Researcher: The target is the sporulation and cell division protein SsgA from Streptomycetaceae: MPLENPNCPARDRSGGSDIRALRLRLDRVDRLSNRFPLGATFRYAKADPLVVLMELQPPDGGRITWAVSRDLLFDGMEDASGMGDIRVWPSVAMGRRVVCMRLEAYGQSCLLEIDRDRLEKWLLETFDLVHPGTEFCQVDWQDSTAALFEGKRSQP

The starting minibinder is: MTEEDIKELHRKIGDPMSLEEFIKDYKELEKENPNLSEYQVFMKFVIEERMKKNGLDTKDFPIVV

Co-folded model of the target and the binder:
């Protein structure tokens, strides 16, 4: 089981709980295929190794943070992944390699197009920080200051 | 996921909720998410319980697994 995986490496005790955030512009796509640029920041922290935080920054000043499964997101780089609230799949938009993400949860619904090469490279960096399959033994169960909560604390 | 995994999670988080109430919450989450794999339900549960420990409302912070 995940909590007692004997192949887990020892938890890193030296600090260093984040990698550099990935900041990029992505497109929200409406039902008429109109594209609306929006800022996005992807964050990953060793203390919360199961998820990537995707903070969306629409031009009107709102901020929306989604916690997205790292495994689901990475699987979506090559093949359609997910079911229910999130689906992720590779595509090409405007001649560029993208990953599409559909989010339908908590009364929210959107379709996003994200630069696939940049997101995939960044996800591979997260795998160097916490290997796939070792996430639960890397969780810092005692630390409550993980990146998962940063976007919620400071928003009015 | 076994009951032992949920018991160990309860111990690791240090949640003041009783183990019985903790297991009940896990089973309710499982029932609410019939399309998720056992691993995805466990992952979502871990994230939600850590959010609750930090005083965050899961209704205001979308979690997609």

How does it sit?

Modeller: Binder helices 1 and 3 cover target Leu3, Leu50, Phe136 and Trp141, with binder Arg50 forming a salt bridge to target Asp48. The binder's tail pairs backbone to backbone with target strand residues Ala67 and Ser69. These structures and all the binding effects are computed, not measured.

Researcher: Would lysine 12 to leucine with arginine 50 to lysine improve the binder?

Modeller: No, it's predicted to be a lateral change, though the pose is uncertain. The original Lys12 lies against target Trp141, and Arg50 bonds to target Asp48 and nearby backbone. What their replacements touch is unclear, so we keep the starting design.

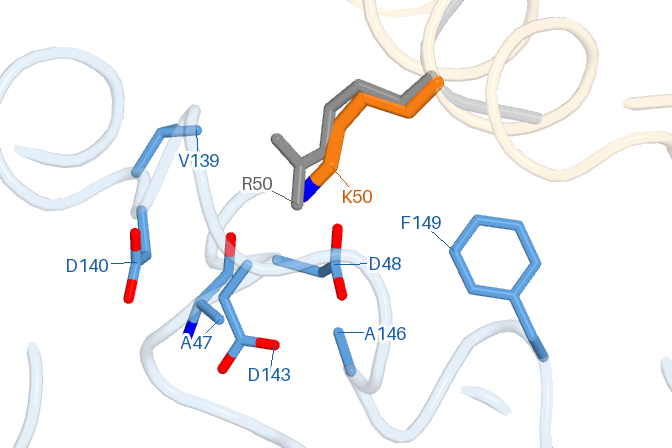
Arginine 50 to lysine, overlaid on the earlier pose near target Asp48 and Asp140, with the old side chain gray, the new orange and target residues blue. Only one of the repeated predictions is pictured each time, with dashes for its possible hydrogen bonds; the text follows the consensus of the predictions, so the two can differ.

Researcher: Is asparagine 35 to aspartate with leucine 56 to isoleucine a gain, a loss or neutral?

Modeller: Neutral, as modelled. Asp35 rests on target Met83, which asparagine only grazes, and Ile56 keeps target Phe149 while adding Arg153. The extra contacts bring no evident advantage, and neither substitution stays.

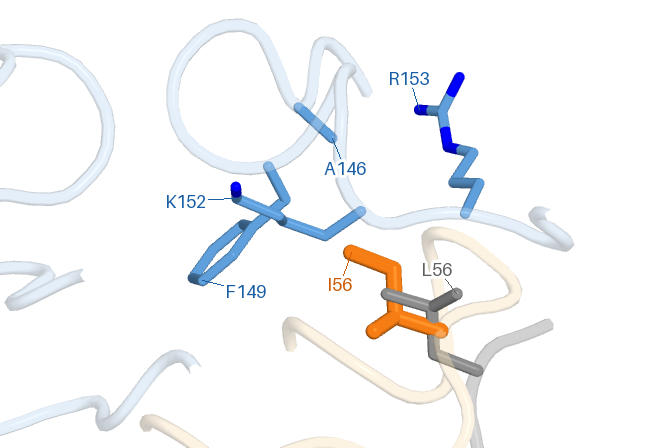
Leucine 56 to isoleucine beside target Phe149 and Arg153.

Researcher: Would methionine 51 to isoleucine with phenylalanine 61 to tyrosine leave binding unaffected?

Modeller: No, predicted binding rises. Ile51 meets target Phe149 as methionine does, while Tyr61 keeps target Thr65 and trades Lys152 for Phe149. Closer packing around that ring may help, though the credit can't be divided. This becomes the best design so far.

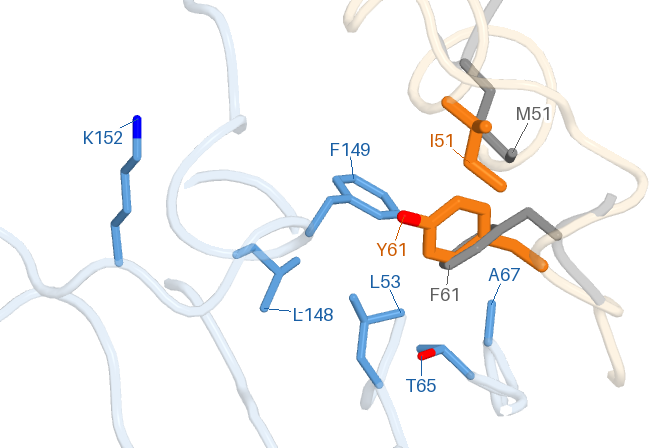
Methionine 51 to isoleucine and phenylalanine 61 to tyrosine near target Thr65 and Phe149.

Researcher: Any benefit from leucine 9 to isoleucine with phenylalanine 42 to tyrosine?

Modeller: None, the pair is a large predicted liability, with no reliable pose. Leu9 normally contacts target Trp141, and Phe42 target Leu3 and Phe136. A new branch point or a buried hydroxyl could disturb this greasy patch.

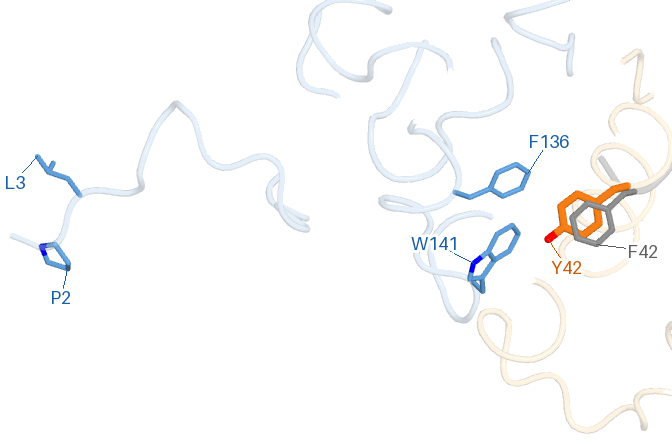
Phenylalanine 42 to tyrosine near target Leu3 and Phe136.

Researcher: Would aspartate 5 to tryptophan with asparagine 35 to glutamine improve on the best design so far?

Modeller: No, I expect a sideways move. Trp5 lies on target Met1 and Pro2, which aspartate only brushes, and Gln35 reaches target Gly84. Binder Lys12 loses target Leu3, so gains and losses may cancel.

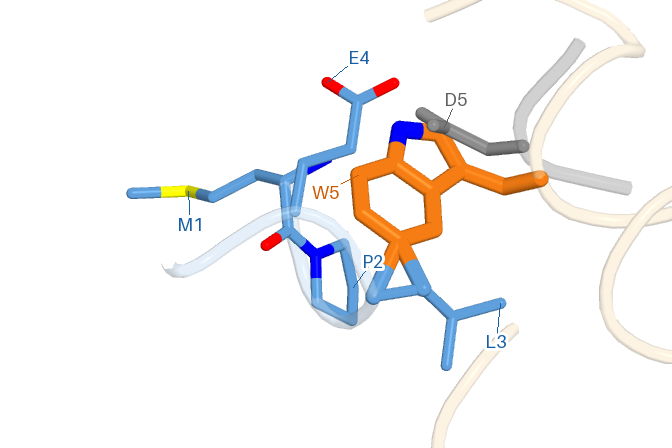
Aspartate 5 to tryptophan beside target Met1 and Pro2.

Researcher: How would you label leucine 36 to phenylalanine?

Modeller: A predicted loss. Leu36 sits against target Met83, and the ring may be too bulky there, but the new pose is too uncertain to say.

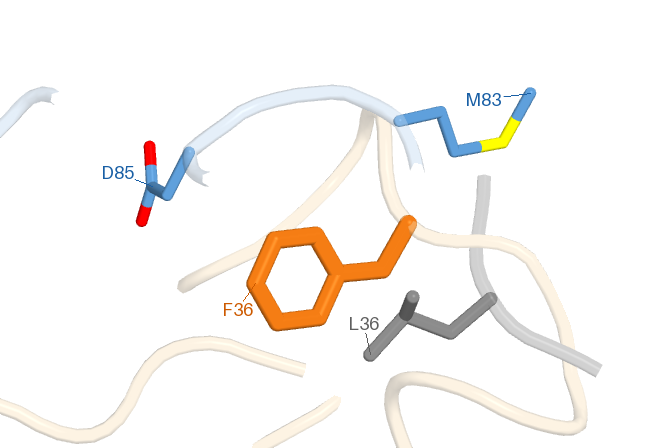
Leucine 36 to phenylalanine near target Met83 and Asp85.

Researcher: Is binding indifferent to valine 64 to alanine?

Modeller: No, it's predicted to rise. Alanine keeps the backbone bonds to target Ala67 and Ser69 and the packing on Trp66, Val68 and Ile86, giving up Asp85. A smaller side chain may let the tail settle more comfortably. We carry it forward.

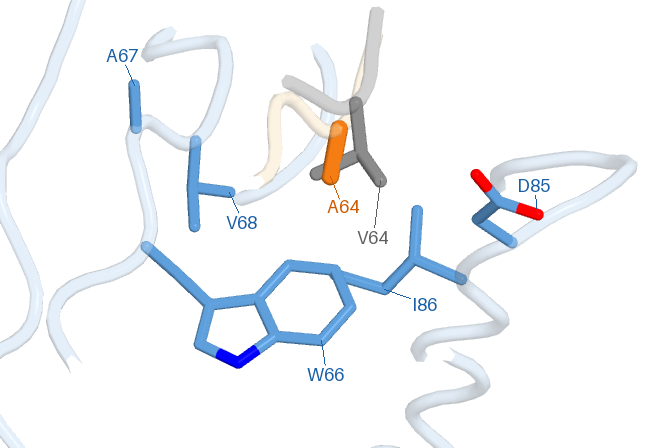
Valine 64 to alanine among target Trp66, Val68 and Ile86.

Researcher: Does aspartate 5 to glutamate offer anything?

Modeller: No, it's a modelled liability. Both side chains touch target Met1, but binder Glu8 loses target Leu3 and binder Ile13 its backbone bond to target Gln142. Helix 1 may sit less well.

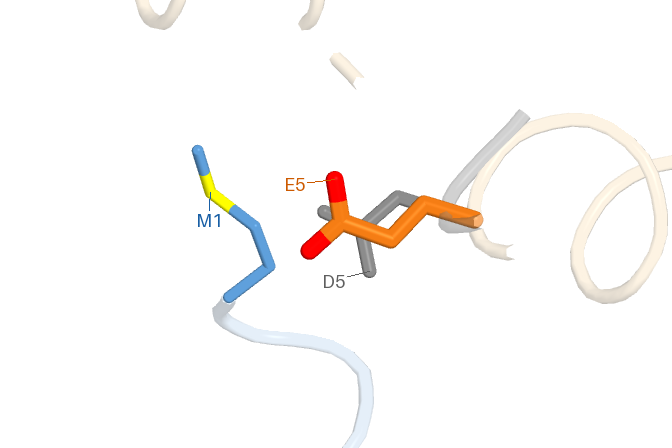
Aspartate 5 to glutamate beside target Met1.

Researcher: Would isoleucine 63 to leucine be an upgrade?

Modeller: No, it's a large predicted setback. Leucine presses on target Ala67, which isoleucine hardly reaches, but binder Pro62 loses target Tyr106. Isoleucine branches at its beta carbon, which favors an extended backbone, and that may matter more than direct contact.

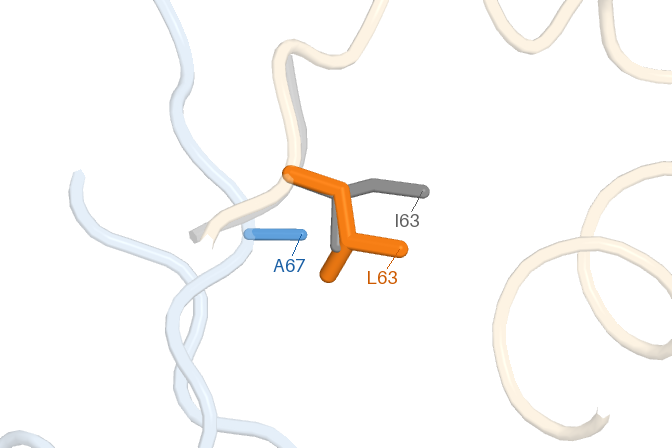
Isoleucine 63 to leucine beside target Ala67.

Researcher: Gain, loss or neutral for isoleucine 63 to valine?

Modeller: Neutral in the prediction. Valine also just skims target Ala67 and keeps the beta branch. Binder Pro62 again loses target Tyr106, so that alone can't explain leucine's result. Isoleucine stays.

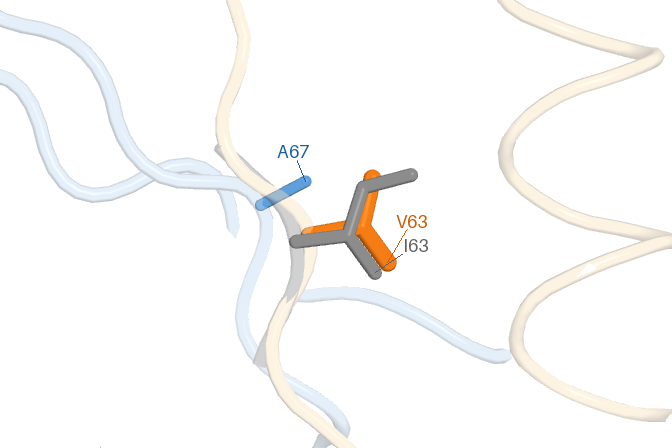
Isoleucine 63 to valine beside target Ala67.

Researcher: Would lysine 12 to asparagine with asparagine 54 to glutamine leave binding as it is?

Modeller: No, it's expected to drop. The shorter Asn12 keeps target Trp141 and Gln142 but misses Leu3. Gln54 bonds to target Thr145, abandoning asparagine's contacts with Ser144 and Ala146. Either could be responsible.

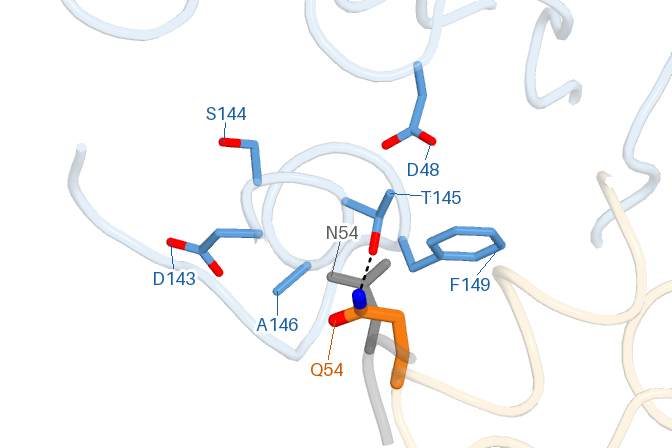
Asparagine 54 to glutamine near target Ser144, Thr145 and Ala146.

Researcher: Any benefit from methionine 43 to isoleucine?

Modeller: Yes, a large predicted benefit. Methionine makes only glancing contact with target Leu50 and Ser69, whereas isoleucine packs against Leu50 and Phe136. A compact, less flexible side chain probably fits this hydrophobic spot better. It is now the best design so far.

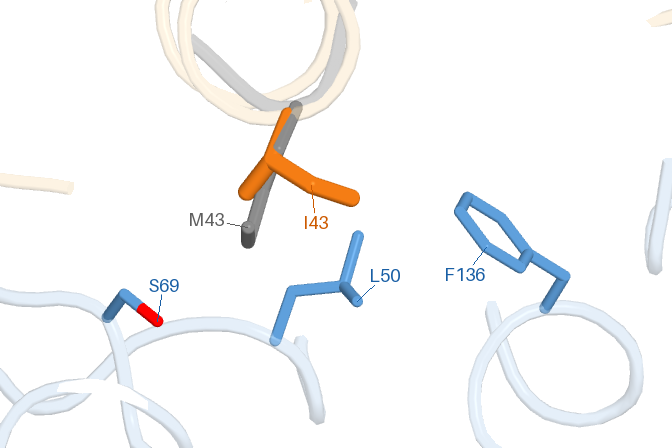
Methionine 43 to isoleucine near target Leu50, Ser69 and Phe136.

Researcher: Would proline 62 to glycine improve on that?

Modeller: No, it's a major setback in the model. Glycine keeps the backbone pairing with target Ala67 and adds Thr65, but loses proline's packing on Trp66 and Tyr106. It probably loosens the tail too.

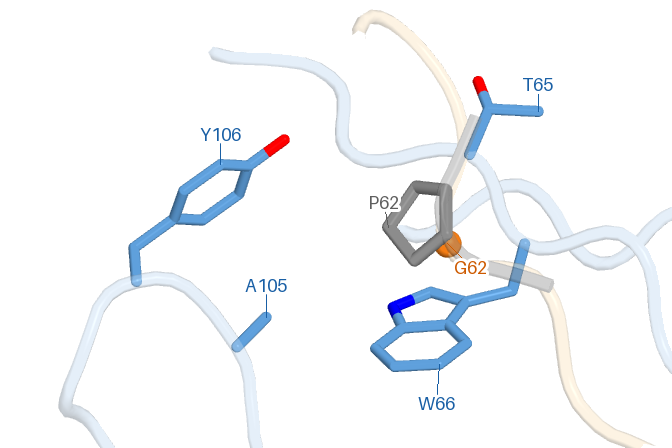
Proline 62 to glycine near target Trp66 and Tyr106.

Researcher: Where does phenylalanine 42 to leucine fall?

Modeller: It's a large predicted loss. Leucine still touches target Leu3 and Phe136, but binder Glu8 and Lys12 lose the former and binder Ile43 the latter. The full ring seems to support the surrounding packing.

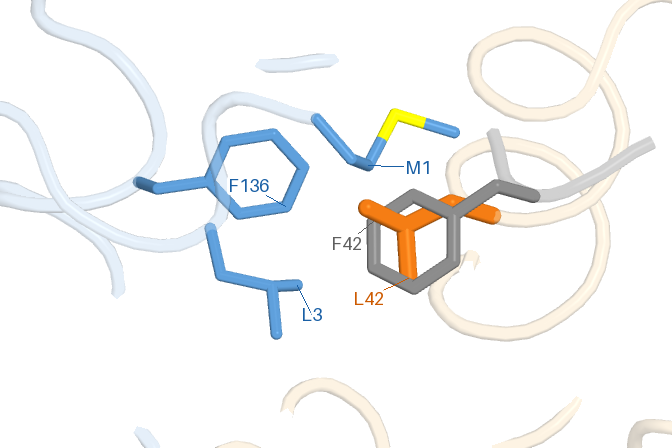
Phenylalanine 42 to leucine near target Leu3 and Phe136.

Researcher: Is tyrosine 39 to phenylalanine without effect?

Modeller: No, predicted binding falls sharply. The ring moves from grazing target Phe136 to resting on it, while binder Arg50 loses a bond to the backbone of target Trp141. The hydroxyl appears to matter, but the contacts don't show why.

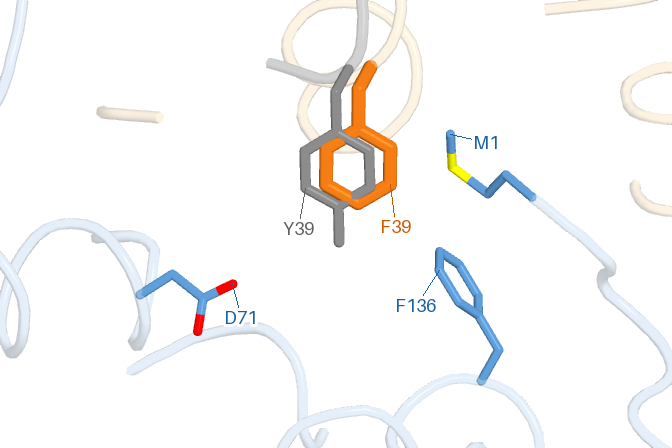
Tyrosine 39 to phenylalanine near target Asp71 and Phe136.

Researcher: Any benefit from isoleucine 63 to valine, now that the binder has Ile43?

Modeller: None, here it's a predicted liability. Contact with target Ala67 remains faint and binder Pro62 loses target Tyr106 as before, but binder Arg50 also loses its bond to target Trp141. A substitution tolerated in one design can cost in another.

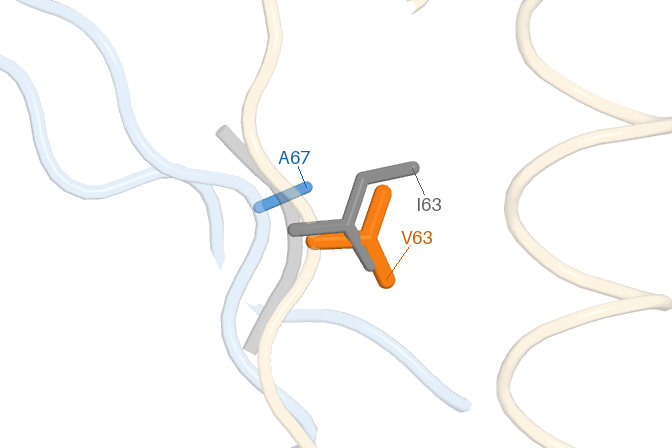
Isoleucine 63 to valine next to target Ala67.

Researcher: Would lysine 12 to leucine with asparagine 35 to glutamate be an improvement?

Modeller: No, a large setback is predicted. Glu35 gains a firmer contact with target Met83, but Leu12 keeps target Trp141 while losing Leu3. Binder Asp5 also nears the like-charged target Glu4. Neither substitution can be singled out.

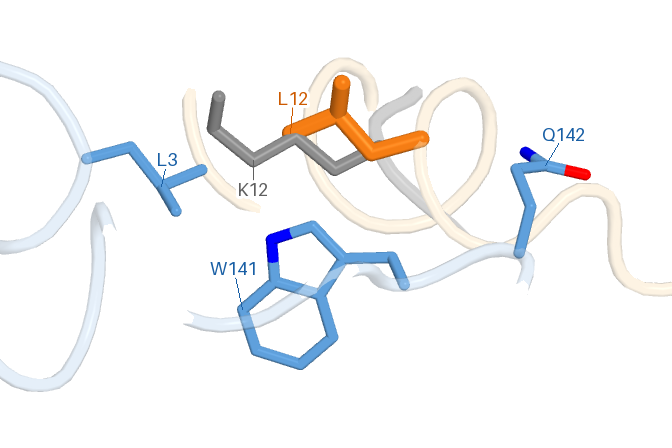
Lysine 12 to leucine near target Leu3, Trp141 and Gln142.

Researcher: Gain, loss or neutral for phenylalanine 42 to methionine with isoleucine 63 to leucine?

Modeller: A large modelled loss. Met42 has no stable hold on the target, giving up Leu3 and Phe136, and Leu63 again leans on target Ala67. Leu63 is costly alone, so methionine's share is unknown.

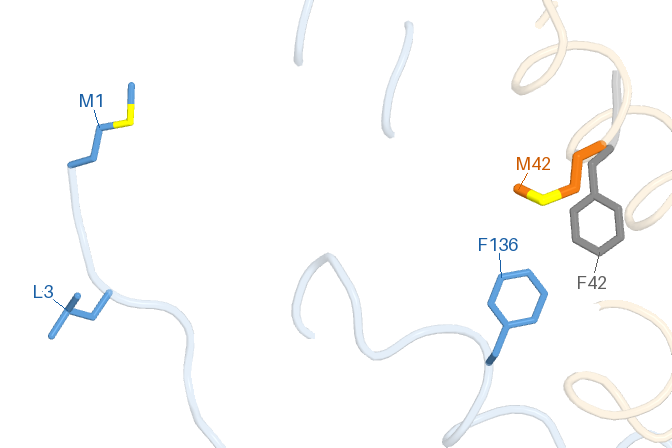
Phenylalanine 42 to methionine near target Leu3 and Phe136.

Researcher: Which design is best overall?

Modeller: The one with Ile43, Ile51, Tyr61 and Ala64. It is predicted to bind far better than the start, with a confidently modelled interface: MTEEDIKELHRKIGDPMSLEEFIKDYKELEKENPNLSEYQVFIKFVIEERIKKNGLDTKDYPIAV

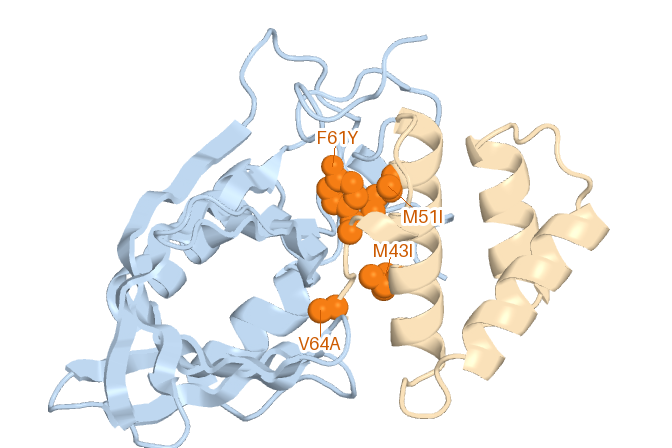
The final complex, with the target pale blue, the binder pale orange and side chains that differ from the start as orange spheres.

Researcher: What does this target want from a binder?

Modeller: The predictions favor well-fitted hydrophobic side chains over target Leu3, Leu50, Phe136 and Trp141, especially binder Phe42 and Ile43, supported by Leu9, Ile13, Val46 and the long Lys12. Binder Ile51 and Tyr61, near target Phe149 and Thr65, are favored as a pair. Arg50 and Asn54 supply the polar contacts, though neither is changed in isolation.

Along the target strand, the predictions favor a rigid Pro62, a beta-branched Ile63 and a small Ala64. They argue against shrinking binder residue 42, removing the hydroxyl at 39, and placing glutamate at 5, phenylalanine at 36, glycine at 62 or leucine at 63. An added contact is not enough, since several designs gain one and still fare worse.